User: The target is an mRNA interferase from Bdellovibrionales, and the binder is a nanobody.

Target sequence: MAAILRGQVYFCDLEPTKGREQAGIRPVLIISQEFYNTPSGTVIAMALTSKEPKVSYPLTHEIKSLKLPKRSWVKISQIRILDSQRLSKCLGQLDVAEVNKIVLGLSKLIT

Starting nanobody: DVQLQASGGGSVQAGGSLRLSCVASQNISDFMIMGWYRQVPGSQRERVALIWGTITDIAGSVEGRFTISRDNAKNSIYLQMNNLKPEDSAVYYCRASDDGIYWGQGTQVTVSS

Here is the predicted structure of the unmutated complex.
């Protein structure tokens, strides 16, 4: 399997889930770095949605630097560690500056 | 509530073709990802194909034989299954995702040798 890189977006099977966790098959944004992803066999990722959220940054962030079939938002609070076997098709990669803004949003939620 | 109606299953000899259809009760452009899964009794459902807009993802076990497509005007997705093999025999399910998860009723595909 090719290396999984920070800023890439993949189709992902999030099942099983419980309660208010984001469920289903959907794109996820990889926020962890390759040196972590490859040896661990896991990634740290955030789920995307194509439904316009009622909340704004830092809870969500509209994807700007990657063309997707629909307007999409990263749900920053839907962060998960995922086995890399859950990932299938790579849809592309965000600009580093955009990933940095998303990770800054996460920092605002937890610091 | 979203309803998904799958159809097009049936019996076919090995090497044959079938086309499955899934009609949604709402505009399919409202879903992030739709697709097809299949299940053999005693096994877990397995991913067959996914579609999001024009982006498709086909499971390796059926790559080159199956294709997935969409028709927004008919609120439908399709699974074209060519060169069918007995191991493709299963109940096929349509699935859609947005904030929730929606499953259609299955349609049986039976491939005889």
């Amino acid at each position: 399997m090719a290396a999984i890189l920070r800023g890439q977006v993949y189709f992902c099977d999030l099942e099983p889930t419980k309660g208010r966790e984001q469920a289903g098959i959907r794109p996820v944004l990889i926020i962890s770095q390759e040196f972590y992803n490859t040896p661990s066999g896991t990634v740290i990722a955030m789920a995307l949605t194509s439904k316009e959220p009622k909340v704004s940054y830092p809870l969500t962030h509209e994807i700007k630097s990657l063309k997707l079939p629909k307007r999409s938002w990263v749900k920053i609070s839907q962060i998960r560690i995922l086995d890399s076997q859950r990932l299938s098709k790579c849809l592309g990669q965000l600009d580093v500056a955009e990933v940095n803004k998303i990770v800054l949003g996460l920092s605002k939620l937890i610091t | 509530d979203v309803q998904l109606q799958a159809s097009g299953g049936g019996s076919v000899q090995a090497g044959g073709s079938l086309r499955l259809s899934c009609v949604a009760s709402q505009n399919i452009s409202d879903f992030m990802i739709m697709g097809w899964y299949r299940q053999v009794p005693g096994s877990q459902r397995e991913r067959v194909a996914l579609i999001w807009g024009t982006i498709t993802d086909i499971a390796g076990s059926v790559e080159g034989r199956f294709t997935i497509s969409r028709d927004n005007a008919k609120n439908s997705i399709y699974l074209q299954m060519n060169n069918l093999k007995p191991e493709d025999s299963a109940v096929y399910y349509c699935r859609a995702s947005d904030d929730g998860i929606y499953w259609g009723q299955g349609t049986q595909v039976t491939v005889s040798s």

Where do they meet?

Model: The site includes the target's hydrophobic strand residues Phe11, Ile25, Pro27 and Leu91, with Leu68 and Pro69 on a loop and several charged residues nearby. All structures and effects on binding here are computed, not measured. Numbering runs sequentially along each chain, without an antibody scheme. Mutations are always in the nanobody, and the contact partners named belong to the target.

User: With the starting nanobody as the template, what do Met32 to Ile and Asp98 to Glu do?

Model: Met32 in CDR1 rests against Arg26, Pro27, Thr49 and Ser50. Asp98 in CDR3 has a backbone hydrogen bond to Arg26 and a salt bridge with Lys51. The design comes out behind in the prediction. Ile32 keeps the same partners, but Glu98 loses the salt bridge, perhaps because its longer side chain misplaces the charge.

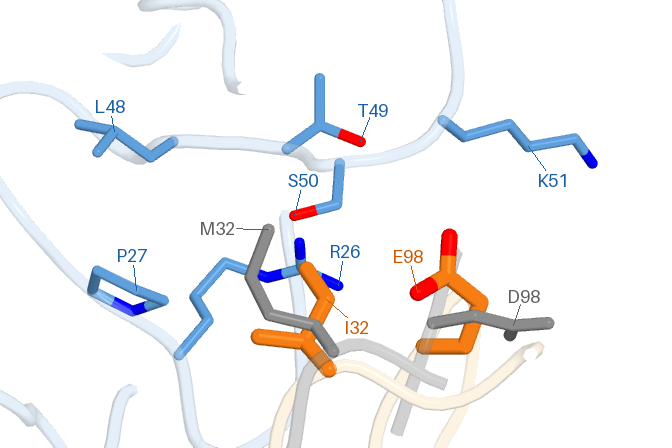
Met32 to Ile and Asp98 to Glu near target Arg26, Pro27 and Lys51, with old side chains gray, new ones orange and target residues blue. Dashes in these pictures mark polar contacts in a single prediction; the text counts only contacts that most of the models share.

User: What about Ile55 to Phe with Asp99 to Glu?

Model: Ile55 in CDR2 touches Phe11, Pro69, Lys89 and Leu91, while Asp99 in CDR3 meets Lys51. The prediction puts this pair behind. Glu99 adds a hydrogen bond to Thr49, but Phe55 loses Phe11 and Lys89, suggesting that a ring fits here less well than a branched chain.

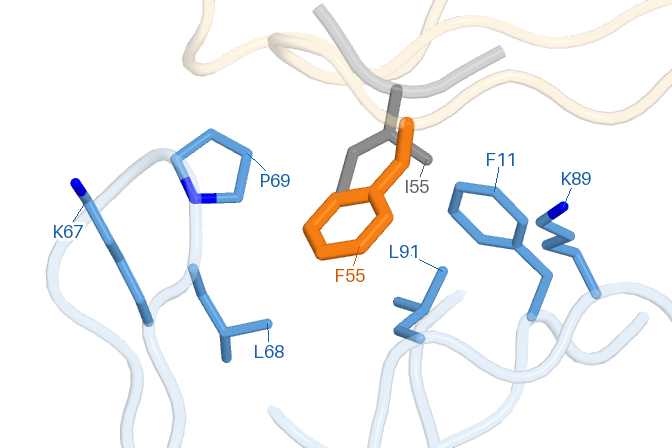
Ile55 to Phe beside target Phe11, Pro69, Lys89 and Leu91.

User: And Ile33 to Pro with Asp98 to Thr?

Model: Ile33 in CDR1 lies against Phe11, Ile25, Arg26 and Pro27, and Asp98 engages Arg26 and Lys51. This design falls far behind, with no reliable placement on the target. Proline may distort the backbone, and threonine removes a charge, but neither effect is isolated.

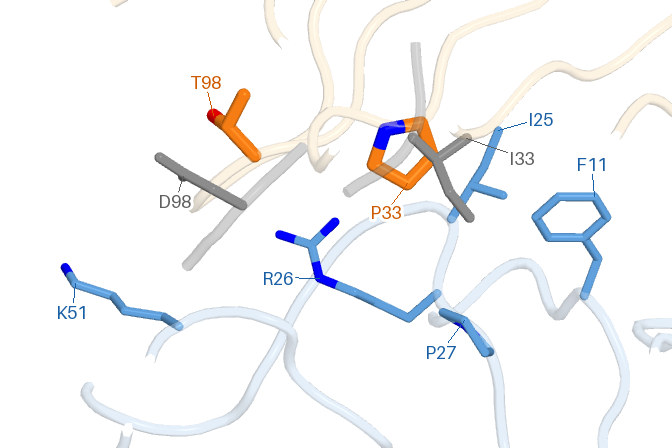
Ile33 to Pro and Asp98 to Thr, with target Phe11, Ile25, Arg26 and Lys51.

User: How do Trp52 to Arg and Asp99 to Gln fare?

Model: Trp52 in CDR2 sits among Phe11, Pro27, Leu68, Pro69 and Leu91, and Asp99 touches Lys51. They come out far behind, and the modelled complex is uncertain. Putting a charge into that hydrophobic patch is a plausible cause.

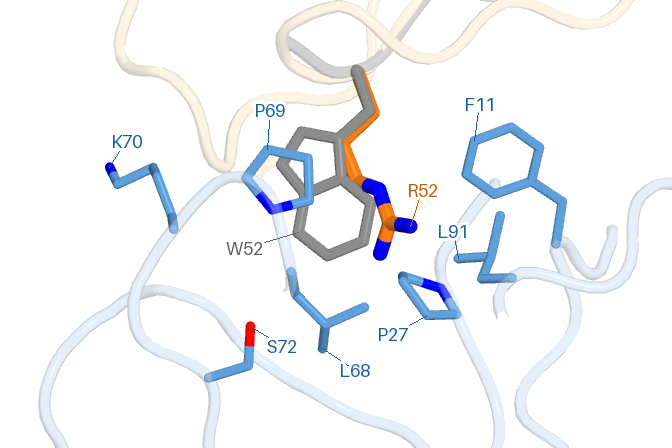
Trp52 to Arg, laid onto the template's pose, among target Phe11, Pro27, Leu68 and Pro69.

User: What happens with Ile33 to Val and Trp52 to Phe?

Model: Both old residues touch Phe11 and Pro27 within the hydrophobic surface. The design comes out ahead and becomes the template. Val33 keeps only Phe11 and Ile25, while Phe52 retains tryptophan's partners and adds Lys70. The nanobody also gains hydrogen bonds from its Phe31 backbone to Lys70 and from Ser97 to the Ile25 backbone, plus a salt bridge from Arg95 to Asp13. Smaller side chains may let it settle better.

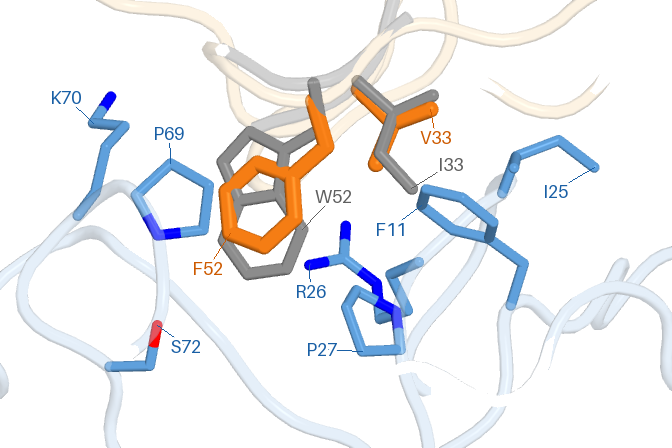
Trp52 to Phe and Ile33 to Val against target Phe11, Ile25, Pro27 and Lys70.

User: What of Val33 to Ile with Ile101 to Val?

Model: Val33 touches Phe11 and Ile25, and Ile101 in CDR3 touches Glu15, Ala23 and Gly24. This one lands behind the template. Ile33 regains Arg26 and Pro27, while Val101 loses Glu15. Either crowding at 33 or the lost contact could be responsible.

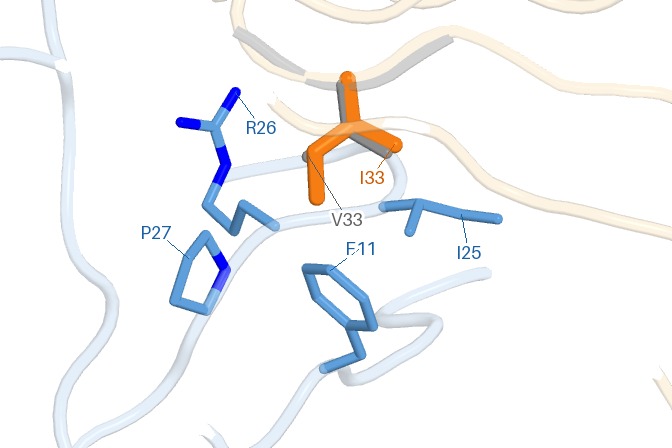
Val33 to Ile beside target Phe11, Ile25, Arg26 and Pro27.

User: And Leu50 to Ile with Thr56 to Glu?

Model: In CDR2, Leu50 contacts Phe11 and Ile25, and the Thr56 backbone bonds to Lys89. The pair trails in the prediction. Those contacts survive, but the nanobody's Val33 loses its packing and Arg95 its salt bridge. Isoleucine's earlier branch might displace neighbours.

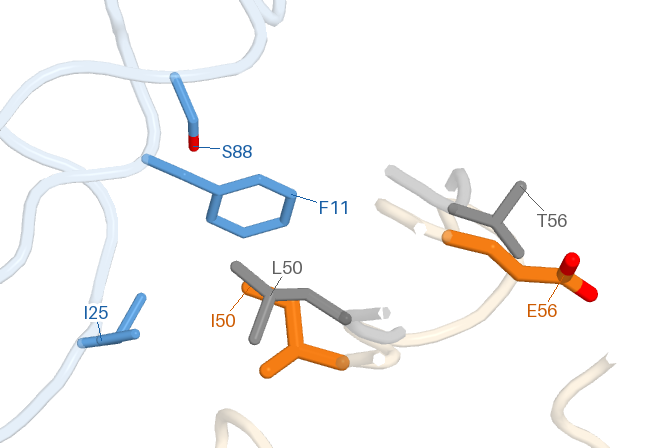
Leu50 to Ile and Thr56 to Glu near target Phe11, Ile25 and Ser88.

User: What do Ser29 to Asn and Asp57 to Phe do?

Model: The Ser29 backbone in CDR1 bonds to Lys70. Asp57 in CDR2 lies against Phe11 and Lys89, hydrogen bonding to Ser88 and the Lys89 backbone. The design comes out far behind, without a dependable binding geometry. Phenylalanine cannot make aspartate's hydrogen bonds, which may contribute.

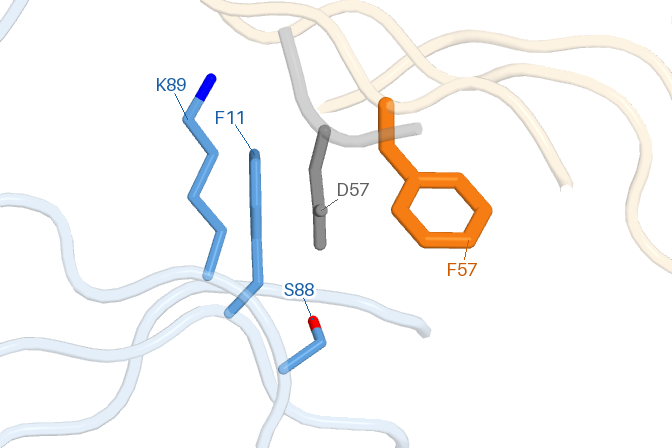
Asp57 to Phe with target Phe11, Ser88 and Lys89.

User: How about Gly53 to Ser and Arg95 to Tyr?

Model: Gly53 in CDR2 grazes Pro69, while Arg95 in CDR3 pairs with Asp13 and leans on Ile25. The prediction places the design behind. Ser53 packs against Pro69, and Tyr95 keeps Ile25 and bonds to its backbone, but these gains may not repay the lost salt bridge.

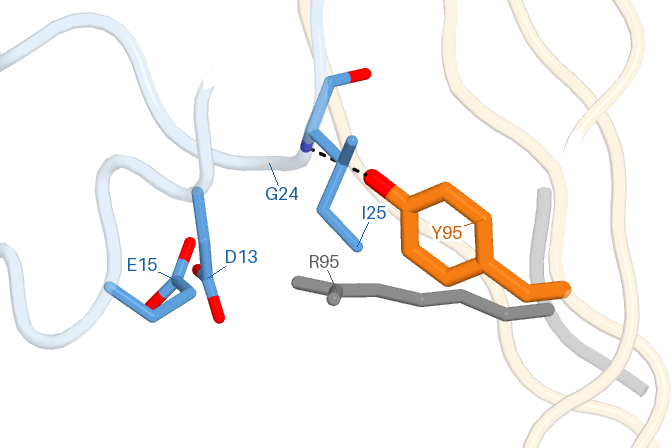
Arg95 to Tyr near target Asp13, Glu15 and Ile25.

User: And Thr54 to Asp with Ile101 to Thr?

Model: Thr54 in CDR2 only brushes Pro69, and Ile101 meets Glu15, Ala23 and Gly24. This design comes out ahead and is the new template. Asp54 stays peripheral and Thr101 keeps only Gly24, while the nanobody's Asp99 gains a backbone hydrogen bond to Gln22 and contact with Lys51. A small polar residue at 101 may let CDR3 sit better.

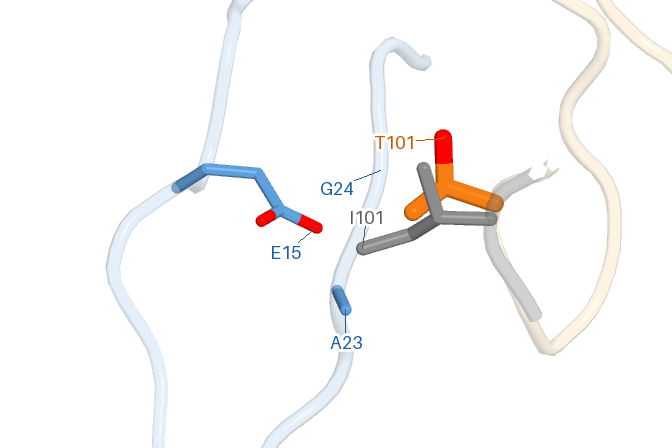
Ile101 to Thr beside target Glu15, Ala23 and Gly24.

User: What about Leu50 to Phe with Phe52 to Trp?

Model: Leu50 touches Phe11 and Ile25, and Phe52 covers the hydrophobic patch and Lys70. The pair comes out behind. Phe50 keeps its partners, but Trp52 loses Lys70, and the backbone bonds from the nanobody's Phe31 and Thr56 disappear. The added bulk probably holds those loops away.

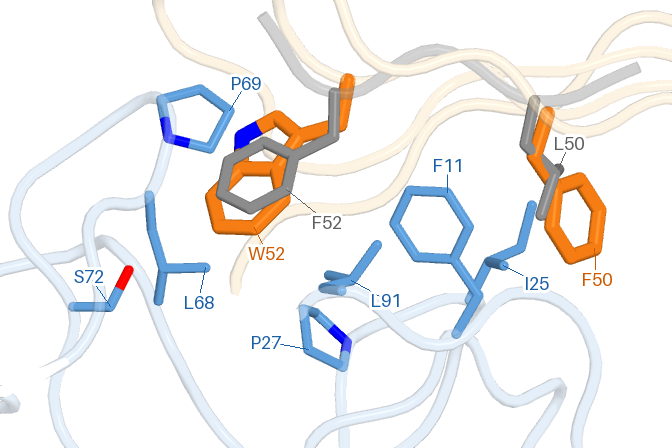
Phe52 to Trp and Leu50 to Phe among target Phe11, Ile25, Pro27 and Pro69.

User: How do Ile58 to Tyr and Thr101 to Asp fare?

Model: Ile58 in CDR2 has no lasting target contact, and Thr101 touches Gly24. The prediction puts this design ahead, making it the template. Tyr58 finds no steady partner either. Asp101 keeps Gly24 but sits near the similarly charged Glu15, and the nanobody's Asp57 loses its bond to the Lys89 backbone. The contacts do not explain the gain.

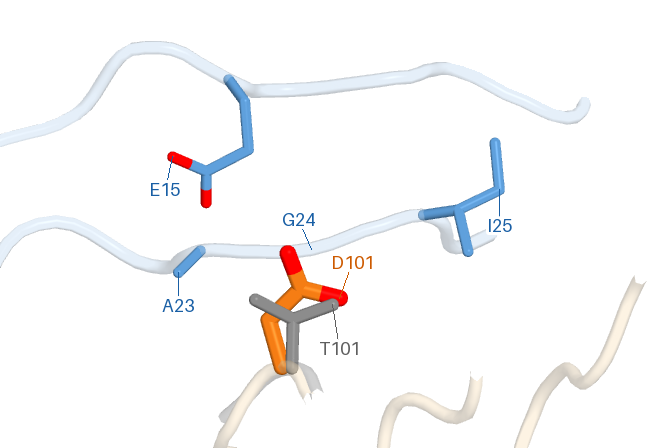
Thr101 to Asp near target Glu15, Ala23 and Gly24.

User: What happens with Phe52 to Ile and Asp98 to Ser?

Model: Phe52 spans the hydrophobic patch, and the Asp98 backbone bonds to Arg26. The design drops far behind. Ser98 preserves that bond, but Ile52 reaches only Phe11 and Pro69, so losing the broad ring is the likelier cause.

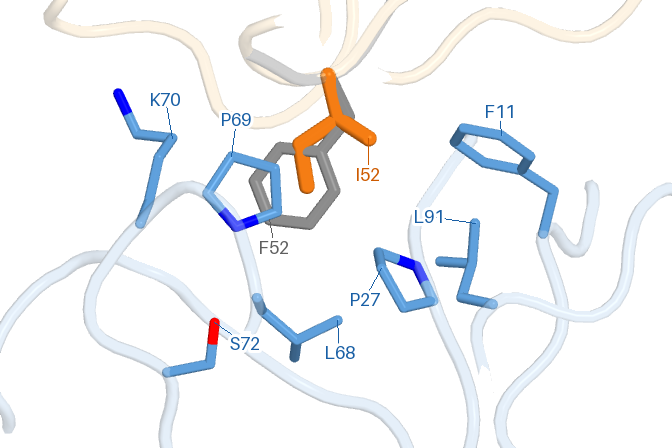
Phe52 to Ile among target Phe11, Pro27, Leu68, Pro69 and Leu91.

User: And Val33 to Ile with Arg95 to Leu?

Model: Both old residues touch Ile25, with Val33 also meeting Phe11 and Arg95 pairing with Asp13. This comes out behind in the prediction. Ile33 again adds Arg26 and Pro27, and Leu95 keeps Ile25. As with tyrosine at 95, the missing salt bridge may matter.

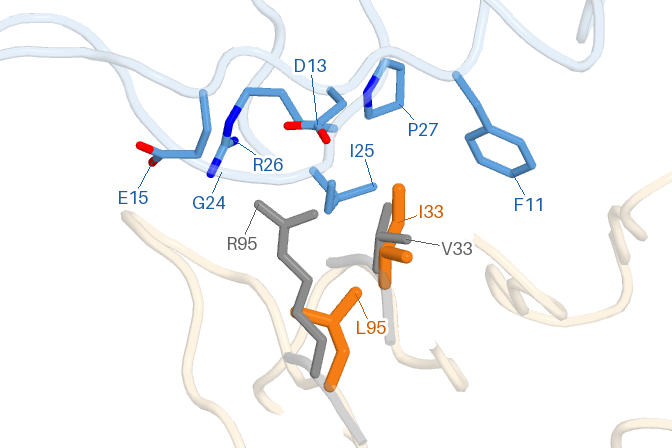
Val33 to Ile and Arg95 to Leu near target Phe11, Asp13 and Ile25.

User: What of Phe52 to Trp with Ser97 to Met?

Model: Phe52 contacts the hydrophobic patch and Lys70, while Ser97 in CDR3 touches Ile25 and bonds to its backbone. The prediction leaves the design far behind. Met97 meets Gly24 and Ile25 without that bond. Trp52 and the nanobody's Phe31 backbone again lose Lys70, and Arg95 switches from Asp13 to Glu15. Both replacements may be too large.

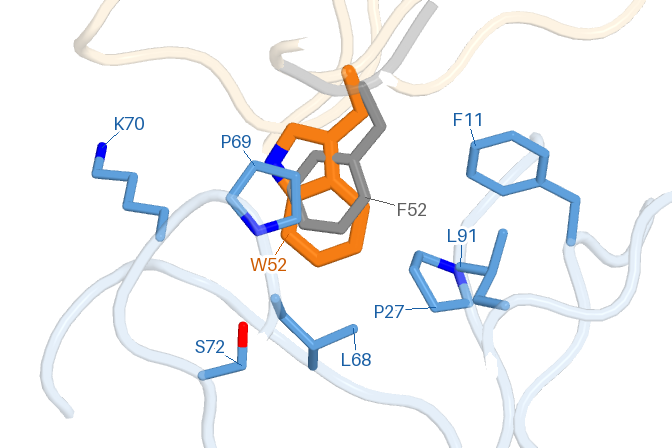
Phe52 to Trp beside target Phe11, Pro27, Pro69 and Lys70.

User: How about Asp57 to Tyr and Gly100 to Arg?

Model: Asp57 touches Phe11 and Lys89 and bonds to Ser88, while Gly100 in CDR3 skims Arg26. The pair comes out behind. Tyr57 contacts the same residues without the hydrogen bond, a possible cost, and Arg100 finds no stable partner.

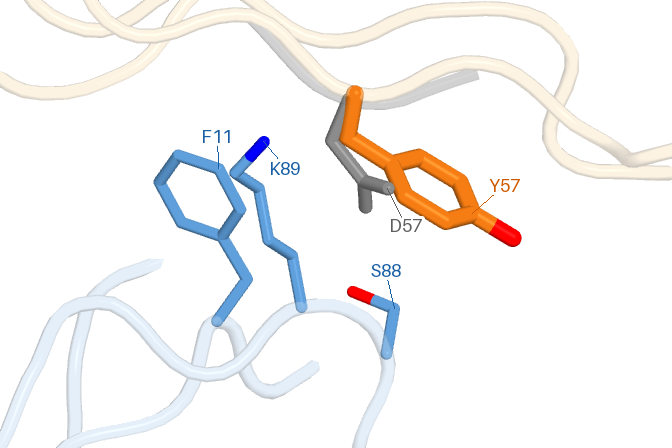
Asp57 to Tyr against target Phe11, Ser88 and Lys89.

User: Which design is best overall?

Model: It is the template carrying Ile33 to Val, Trp52 to Phe, Thr54 to Asp, Ile58 to Tyr and Ile101 to Asp. It comes out far ahead of the start in the prediction, with a confidently modelled interface.

Its sequence: DVQLQASGGGSVQAGGSLRLSCVASQNISDFMVMGWYRQVPGSQRERVALIFGDITDYAGSVEGRFTISRDNAKNSIYLQMNNLKPEDSAVYYCRASDDGDYWGQGTQVTVSS

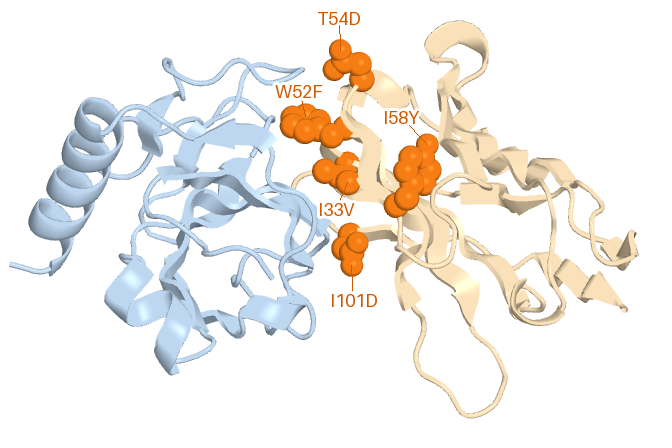
The final complex, with the target pale blue, the nanobody pale orange and side chains that differ from the start as orange spheres.

User: What does this target want from a binder?

Model: Since the mutations come in pairs, preferences at single positions are inferences. The predictions favor a closely fitted hydrophobic cluster of Val33, Leu50, Phe52 and Ile55 around the target's Phe11. Position 52 appears to need an aromatic ring, preferably phenylalanine.

Around that cluster, they favor Asp57 bonding to Ser88, Arg95 pairing with Asp13, and a small Ser97 bonding to the Ile25 backbone. Met32 adds packing, aspartates suit 98 and 99, and a small polar residue suits 101. The nanobody's backbone bonds to Lys70, Lys89 and Arg26 seem worth preserving, while Asp54 and Tyr58 have no clear contact role.

The predictions disfavor designs with extra bulk in the cluster or at 97, proline at 33, arginine or isoleucine at 52, aromatic rings at 57, or an uncharged residue at 95.